Engineer: The target is a DUF3301 domain-containing protein from Oceanospirillaceae, with this sequence: MYLTLTDLLWWFLIALLGYSWWHGRGLKDAALRAVRKYCDSQDVQLLDESLVLSGIKPGRGDDGRLCLKRHYRFEFSSTGDERYPGTVEMVGRRIRRITLDTHRMPD

The binder is an antibody Fv, starting from: VH: EVQLQQSGAELVKPGASVKLSCTSSGFTSTNNVMQWVKQRPEEGLEWIGRINTNTGNTKYDPKFQGKATITVDTSSNTAYLQLNSLTSEDTALYYCTREVYGDYFYKGYWGQGTLVTVSA VL: DIQMTQSPASLSASVGETVTITCRASGNVNDDVSWFQQKQGKSPQLLVYSADNLADGVPSRFSGSGSGTQYSLKINSLQPEDFGTYYCQHSYNGLSTFGGGTKLEIK

Co-folded model of the target and the binder:
Amino acid sequence: MYLTLTDLLWWFLIALLGYSWWHGRGLKDAALRAVRKYCDSQDVQLLDESLVLSGIKPGRGDDGRLCLKRHYRFEFSSTGDERYPGTVEMVGRRIRRITLDTHRMPD
Amino acid sequence: EVQLQQSGAELVKPGASVKLSCTSSGFTSTNNVMQWVKQRPEEGLEWIGRINTNTGNTKYDPKFQGKATITVDTSSNTAYLQLNSLTSEDTALYYCTREVYGDYFYKGYWGQGTLVTVSA
Amino acid sequence: DIQMTQSPASLSASVGETVTITCRASGNVNDDVSWFQQKQGKSPQLLVYSADNLADGVPSRFSGSGSGTQYSLKINSLQPEDFGTYYCQHSYNGLSTFGGGTKLEIK
């Protein structure tokens, strides 16, 4: 049994896909923890305990290094009756910004 | 730059009340939480409570329930800590603190501290 | 009410050593654990938030870890400016408690 160049390239692509999936999962978990803390501090409830990746762009960090910027969406509730959108932006492995859309707060 | 400026040192008698202030400047932040922390001389940090500066909602450590009252004036970006029925155990350095996203990343800011001395 | 038990209470180490400080929570804190450094006569400064996220401007020789009820702060290759007192803090459910502190001294 022998390996062709095509077989080797196919295994390399599988390895790249596996690595990419694994790496993205770790970043999402870190983002979720930070979003949970932020929502709790703002007296709002994070819904579904989940983030949805909405975009990936290349960019530069504060130090000028090339990195990936990732945007995640989440939903939260301030009143229990309504769902509001929020976003979190990651620059590389660091969380840059968490944004809650305009929402009403109970008195 | 982002700054938390606290009011000056206080010397007060037992049984009196005092009101400390903490003014925020340079913020572009969406974080609306201000916290107060007590540190007795050569001791650790004690969390007093927090206020949501947008809604006025407060939460306190049970040890400070009834002792401390946290309020905010949003027009001046100033939070207040009122301490009632002062005793010698209230002699401490009092900090205000705020955590915000500034310059892209998460950062914590602390005031310089206000020394309250309770002496007969 | 959740308490944070911090250990050791004091620690002597030399420049270049690696040290680890731990905090145990008495209940679930949902990974909302922060670490602070306080130098003599100065205000505390945030090092780590949400268990393992470095705050802005904090050197990479600092790292946080842990989950559940056990959390650690690790300082690799100690520098002269790293000596001082370190505190852990939880911020679960809008309430917060500091650990007892760890005084890190020059050997």

Which site are we looking at?

Analyst: A helical stretch including A30, R33 and K37, strand residues R94 to I98, and nearby loops. HC and LC mark the binder's heavy and light chains, each numbered sequentially, and residues without a chain label are the target's. Structures and binding outcomes alike are computed predictions, not measurements.

Engineer: Would N to L at LC position 53 strengthen the binder's grip?

Analyst: Yes, it is predicted to strengthen binding, and this mutant becomes the working design. The starting Fv cannot be placed reliably, whereas the mutant settles with LC L53, in CDR-L2, grazing A30, A34, R93 and I95. Leucine plausibly suits this largely nonpolar patch better than a polar amide.

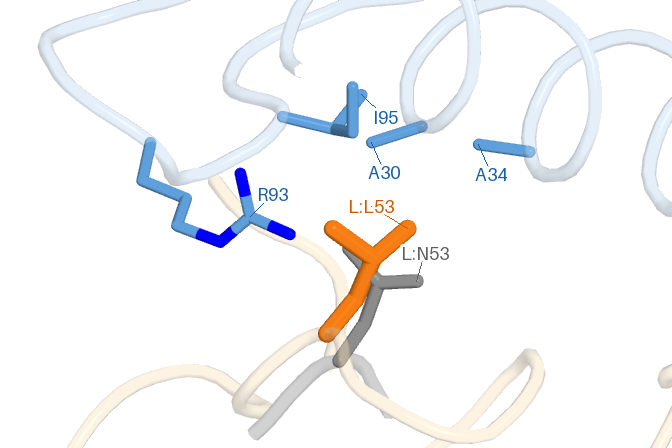
N to L at LC position 53 beside A30, A34, R93 and I95, with the old side chain gray, the new one orange and target residues blue. Here and below, any dashes link polar atoms that lie close in one sampled model; the text goes by what most predictions agree on, which may be fewer bonds.

Engineer: Would a mutant with G to I at HC position 102 and L to D at LC position 54 improve our hit?

Analyst: No, it is a predicted setback. In the working design, HC G102 in CDR-H3 skims R97 and I98, and LC L54 in CDR-L2 rests against R94. The mutant has no dependable placement. Added bulk or lost packing could be responsible, and neither change is kept.

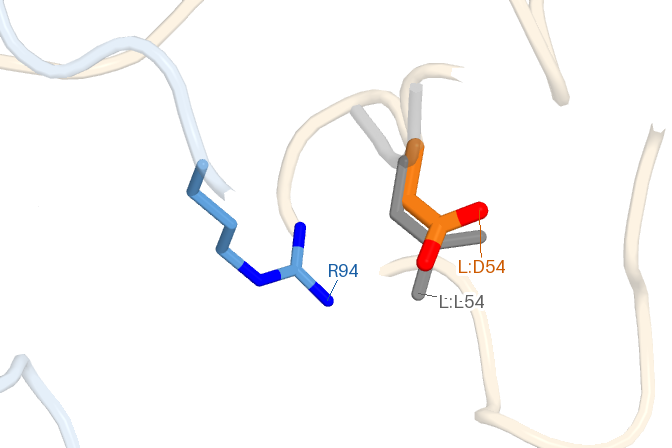
L to D at LC position 54, beside R94.

Engineer: Should I expect F to Y at HC position 105, with A to N at LC position 51, to leave binding intact or alter it?

Analyst: Alter it, for the better in the prediction, so both carry forward. In CDR-H3, HC Y105 keeps phenylalanine's packing against D62, R94, I95 and R96, though not V91. LC N51 in CDR-L2 brushes R33, where alanine has no lasting contact, and LC L53 now packs against I95. Neither change can take the credit alone.

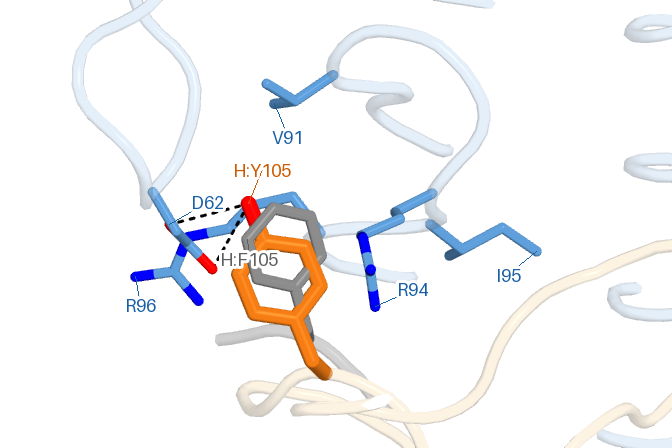
F to Y at HC position 105, among D62, V91, R94, I95 and R96.

Engineer: Characterise the effect of L back to N at LC position 53.

Analyst: Unfavourable: predicted binding suffers, so leucine stays. It sits snugly against A30 and I95, while asparagine only grazes them and A34. That supports the idea that this patch prefers a hydrophobic partner.

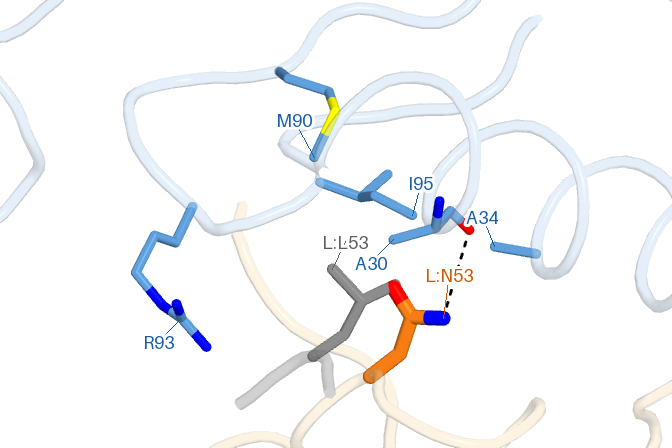
L to N at LC position 53, near A30, A34 and I95.

Engineer: Would Y to E at HC position 105 tighten the grip?

Analyst: No, it weakens the modelled grip and is dropped. Packing against D62, R94, I95 and R96 dwindles to faint contact with the last two, although LC Y49 and LC S50 gain contacts. A negative charge near D62 may be the problem.

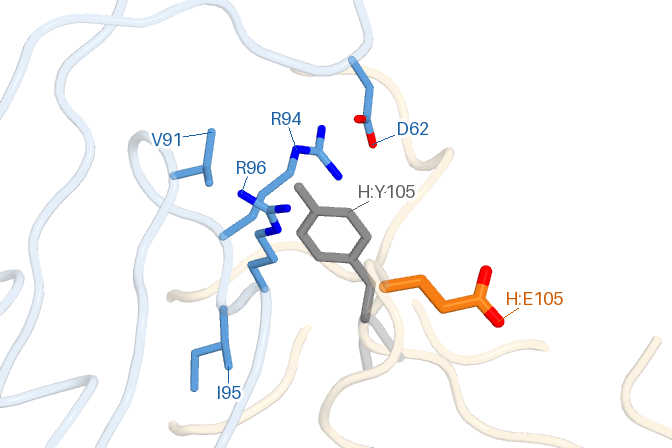
Y to E at HC position 105, with D62, R94, I95 and R96.

Engineer: Would swapping in R to F at HC position 50 and D to E at LC position 56 improve our hit?

Analyst: No, it is computed as a lateral move, and the working design stands. Neither residue at HC position 50, in CDR-H2, engages the target steadily. LC E56 in CDR-L2 avoids aspartate's close approach to the like-charged D62. HC T30 and HC N32 gain hydrogen bonds, but LC D52 loses its salt bridge to R33 and LC A55 its bond to R94, so the effects may cancel.

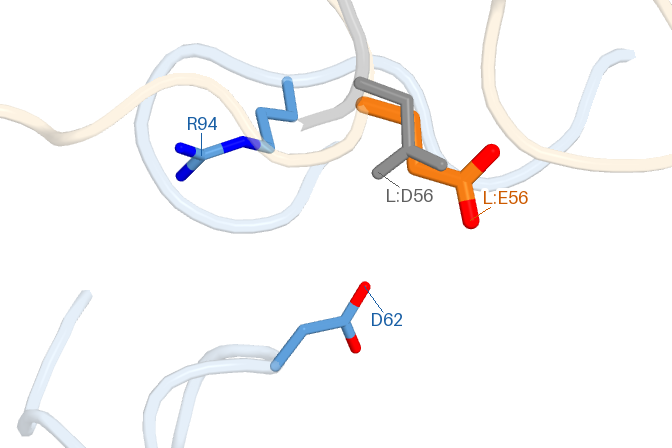
D to E at LC position 56, near D62 and R94.

Engineer: Do Y to P at HC position 106 and L to E at LC position 53 leave binding intact?

Analyst: They make predicted binding far worse, and both are discarded. The working design has HC Y106, in CDR-H3, lightly touching K37 and I95, and LC L53 against A30 and I95. The mutant finds no reliable position. Proline may distort the loop, and glutamate may put charge on a nonpolar patch.

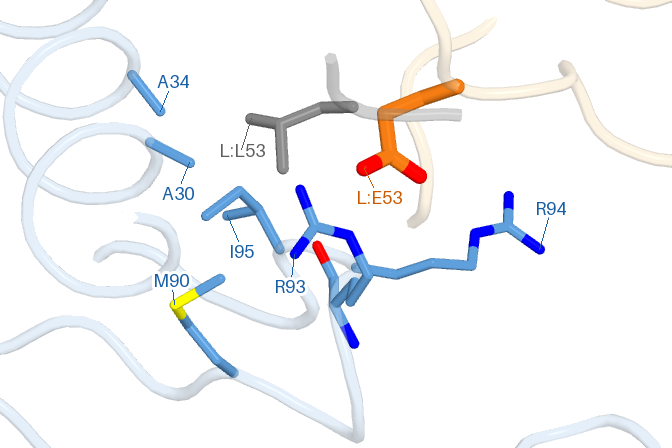
L to E at LC position 53, facing A30, A34, R93 and I95.

Engineer: Characterise R to F at HC position 50 together with T to K at HC position 55.

Analyst: Favourable: modelled binding improves, and both CDR-H2 changes join the working design. HC F50 lies against S41, where arginine has no steady partner. HC T55 merely brushes D43, but the longer lysine hydrogen-bonds to H103 and the Q42 backbone and packs against M105. HC Y106 and LC Y49 also gain bonds to the I95 backbone. Lysine's reach probably matters, though neither change appears alone.

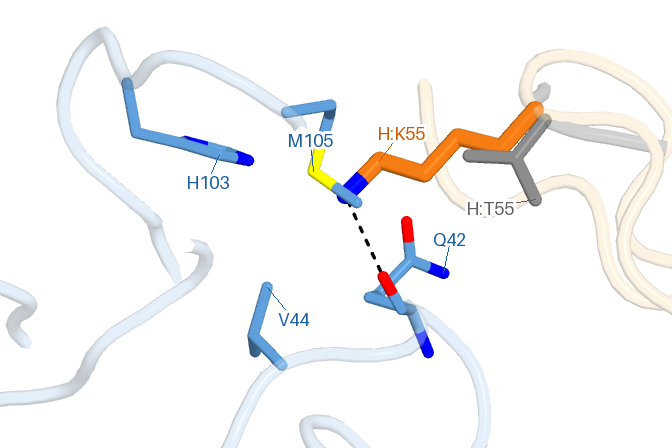
T to K at HC position 55 near Q42, V44, H103 and M105, with the old binder laid onto the new pose.

Engineer: Would Y to W at HC position 104 strengthen the hold?

Analyst: No, predicted binding stays roughly where it is, so tyrosine remains. Either ring at this CDR-H3 position only skims R96, and the larger one finds nothing extra to hold.

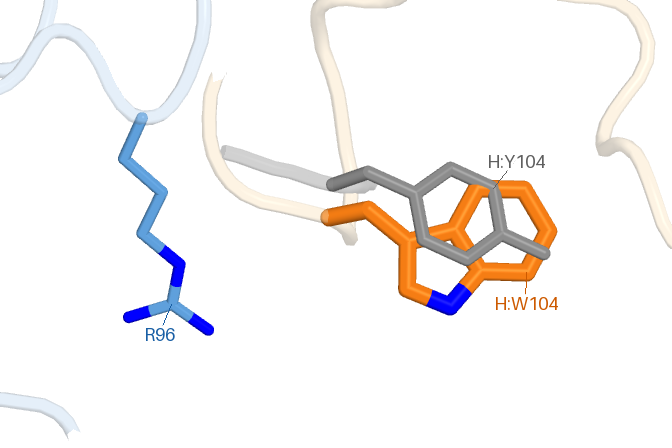
Y to W at HC position 104, beside R96.

Engineer: Would a mutant with D to L at LC position 31 and S to H at LC position 91 improve on the working design?

Analyst: No, it is a large predicted setback and is set aside. LC L31 in CDR-L1 still packs against R33, but the backbone hydrogen bond to it disappears. In CDR-L3, serine's close fit against K37 becomes a glancing touch with histidine. HC K55 and LC S50 also lose hydrogen bonds. Removing an acid near R33 or crowding K37 could each contribute.

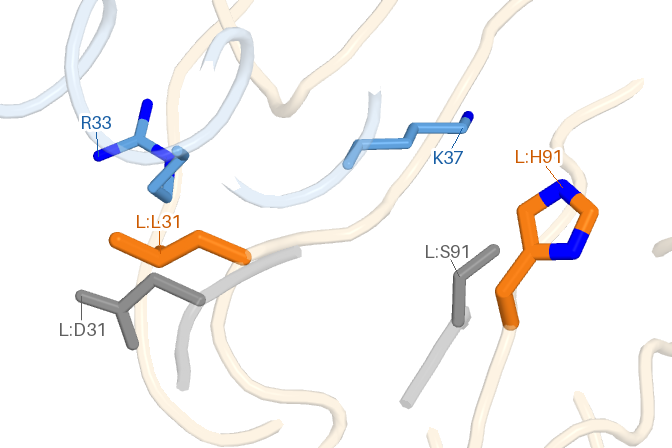
D to L at LC position 31 and S to H at LC position 91, with R33 and K37.

Engineer: Should I expect D to N at LC position 52 and G to N at LC position 94 to preserve binding or shift it?

Analyst: Preserve it, by the prediction, and neither is adopted. In CDR-L2, the LC D52 salt bridges to R33 and R93 give way to light contacts. In CDR-L3, LC N94 loses glycine's faint touch on D40. HC contacts rearrange, including a new salt bridge from HC K55 to D43, which may compensate.

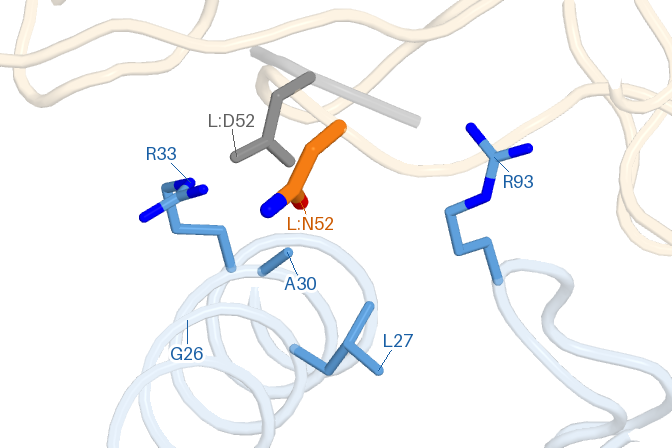
D to N at LC position 52, near G26, A30, R33 and R93.

Engineer: Characterise the effect of G to Y at LC position 94.

Analyst: Unfavourable: computed binding suffers, so glycine stays. Both residues just graze D40, so the local contacts don't explain it. Farther off, some contacts form, while HC N52 loses its bond to the S41 backbone and HC K55 lets go of Q42 and M105.

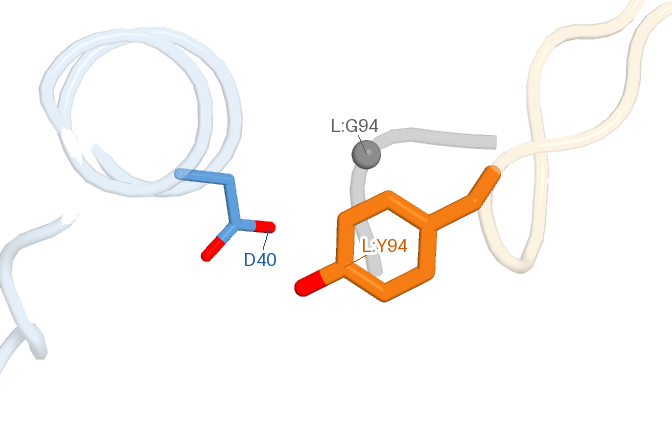
G to Y at LC position 94, beside D40.

Engineer: Would Y to Q at HC position 105 strengthen the grip?

Analyst: Yes, predicted binding strengthens, and glutamine is carried forward. Tyrosine hydrogen-bonds to D62 and packs against it, V91, R94 and R96, while glutamine only brushes R94 and I95. The benefit may be indirect: HC Y104 now rests on D62, and the HC T30 backbone bonds to Y38. Since similarly sized glutamate does worse in an earlier background, being uncharged seems to matter.

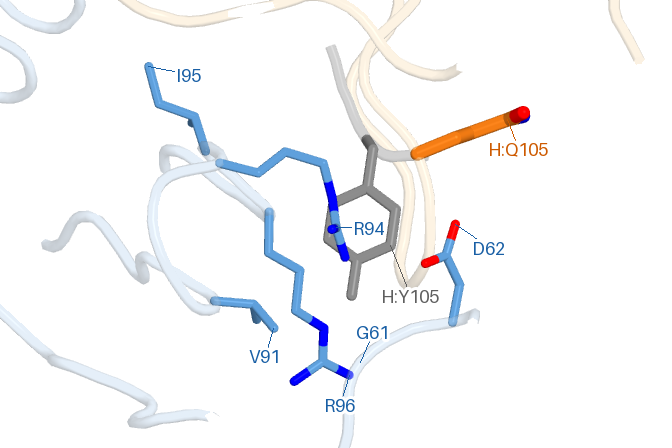
Y to Q at HC position 105, among D62, V91, R94, I95 and R96.

Engineer: Would swapping in Y to H at HC position 101 and Y to W at HC position 104 improve our hit?

Analyst: No, the prediction is a severe setback, and neither is kept. HC Y101 in CDR-H3 packs against Y38, I95 and I98, whereas histidine retains only Y38. HC W104 leaves tyrosine's partner D62 for packing and a backbone bond with R96. The binder shifts, and HC F50 comes off S41. This pair alone cannot show which change is to blame.

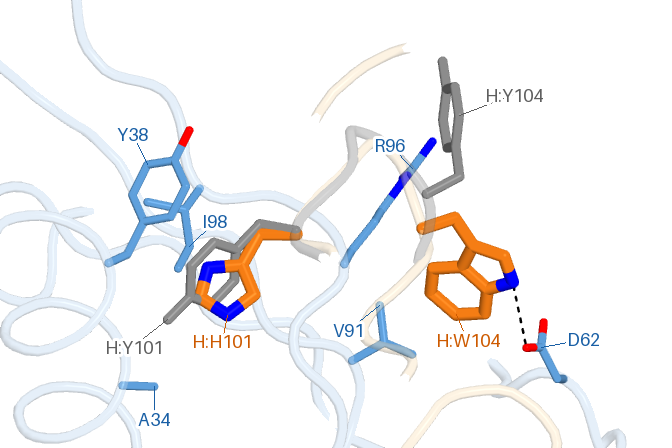
Y to H at HC position 101 and Y to W at HC position 104 near Y38, D62, R96 and I98, with the old binder laid onto the new pose.

Engineer: Does Y to H at HC position 101, on its own, leave binding intact or alter it?

Analyst: It alters modelled binding greatly for the worse, so tyrosine stays. Histidine holds Y38 and I98 but loses I95, and the salt bridge from HC D103 to R97 goes too. The smaller, more polar ring seems less able to span helix and strand, which could account for the preceding mutant as well.

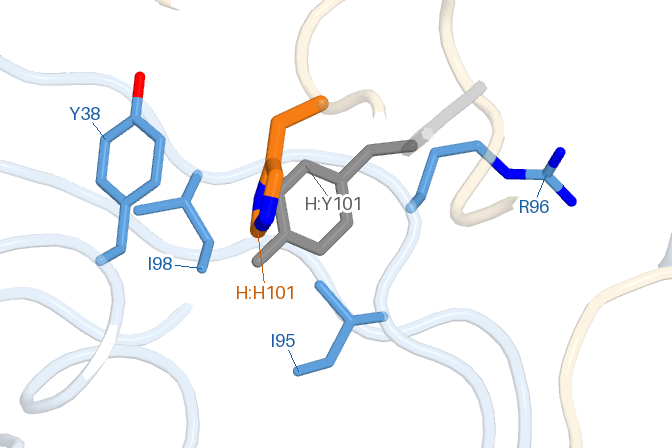
Y to H at HC position 101, with Y38, I95, R96 and I98.

Engineer: Characterise F to Y at HC position 50.

Analyst: Strongly unfavourable: expected binding falls sharply, and phenylalanine is retained. Its packing against S41 vanishes, and tyrosine finds no stable partner. HC N52 and HC K55 trade their bonds to Q42 for contacts with D43, and the lysine also loses H103. The added hydroxyl may fit poorly and displace CDR-H2.

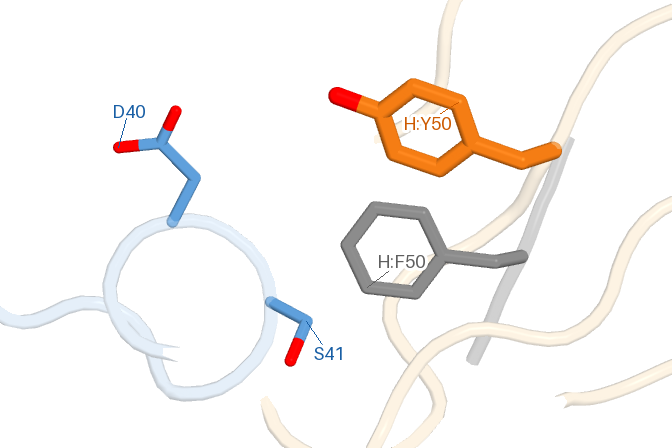
F to Y at HC position 50, beside D40 and S41.

Engineer: Which design comes out best overall?

Analyst: The one carrying HC F50, HC K55, HC Q105, LC N51 and LC L53. It is predicted to bind far better than the start, with moderate confidence in its interface. Its sequence is: VH: EVQLQQSGAELVKPGASVKLSCTSSGFTSTNNVMQWVKQRPEEGLEWIGFINTNKGNTKYDPKFQGKATITVDTSSNTAYLQLNSLTSEDTALYYCTREVYGDYQYKGYWGQGTLVTVSA VL: DIQMTQSPASLSASVGETVTITCRASGNVNDDVSWFQQKQGKSPQLLVYSNDLLADGVPSRFSGSGSGTQYSLKINSLQPEDFGTYYCQHSYNGLSTFGGGTKLEIK

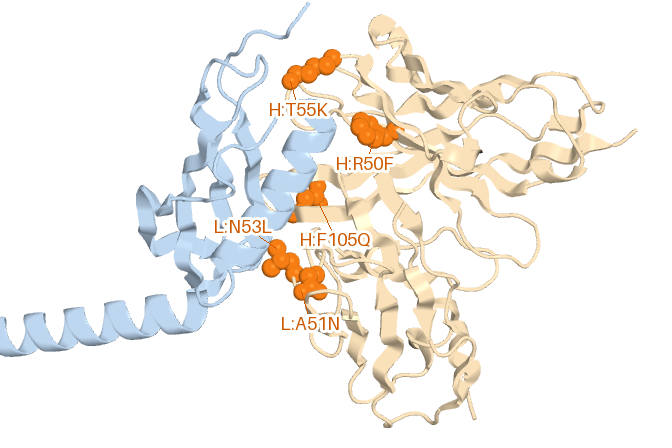
The whole final complex, with the target pale blue, the binder pale orange and side chains that differ from the start as orange spheres.

Engineer: So what does this target want from a binder?

Analyst: The predictions favor hydrophobic packing across helix and strand: leucine at LC position 53 against A30 and I95, and tyrosine at HC position 101 against Y38, I95 and I98. Around S41 and Q42, they favor phenylalanine at HC position 50 paired with lysine at HC position 55, which reaches H103 and M105. At HC position 105, neutral glutamine does best despite its light contact.

Acidic HC E99, HC D103 and LC D52 meet the target's lysine and arginines, although the last appears replaceable. The predictions argue against polar residues at LC position 53, histidine at HC position 101, glutamate at HC position 105, and tyrosine at HC position 50 or LC position 94. On less certain evidence from paired changes, they also favor leaving HC G102, HC Y106, LC D31, LC L54 and LC S91 alone.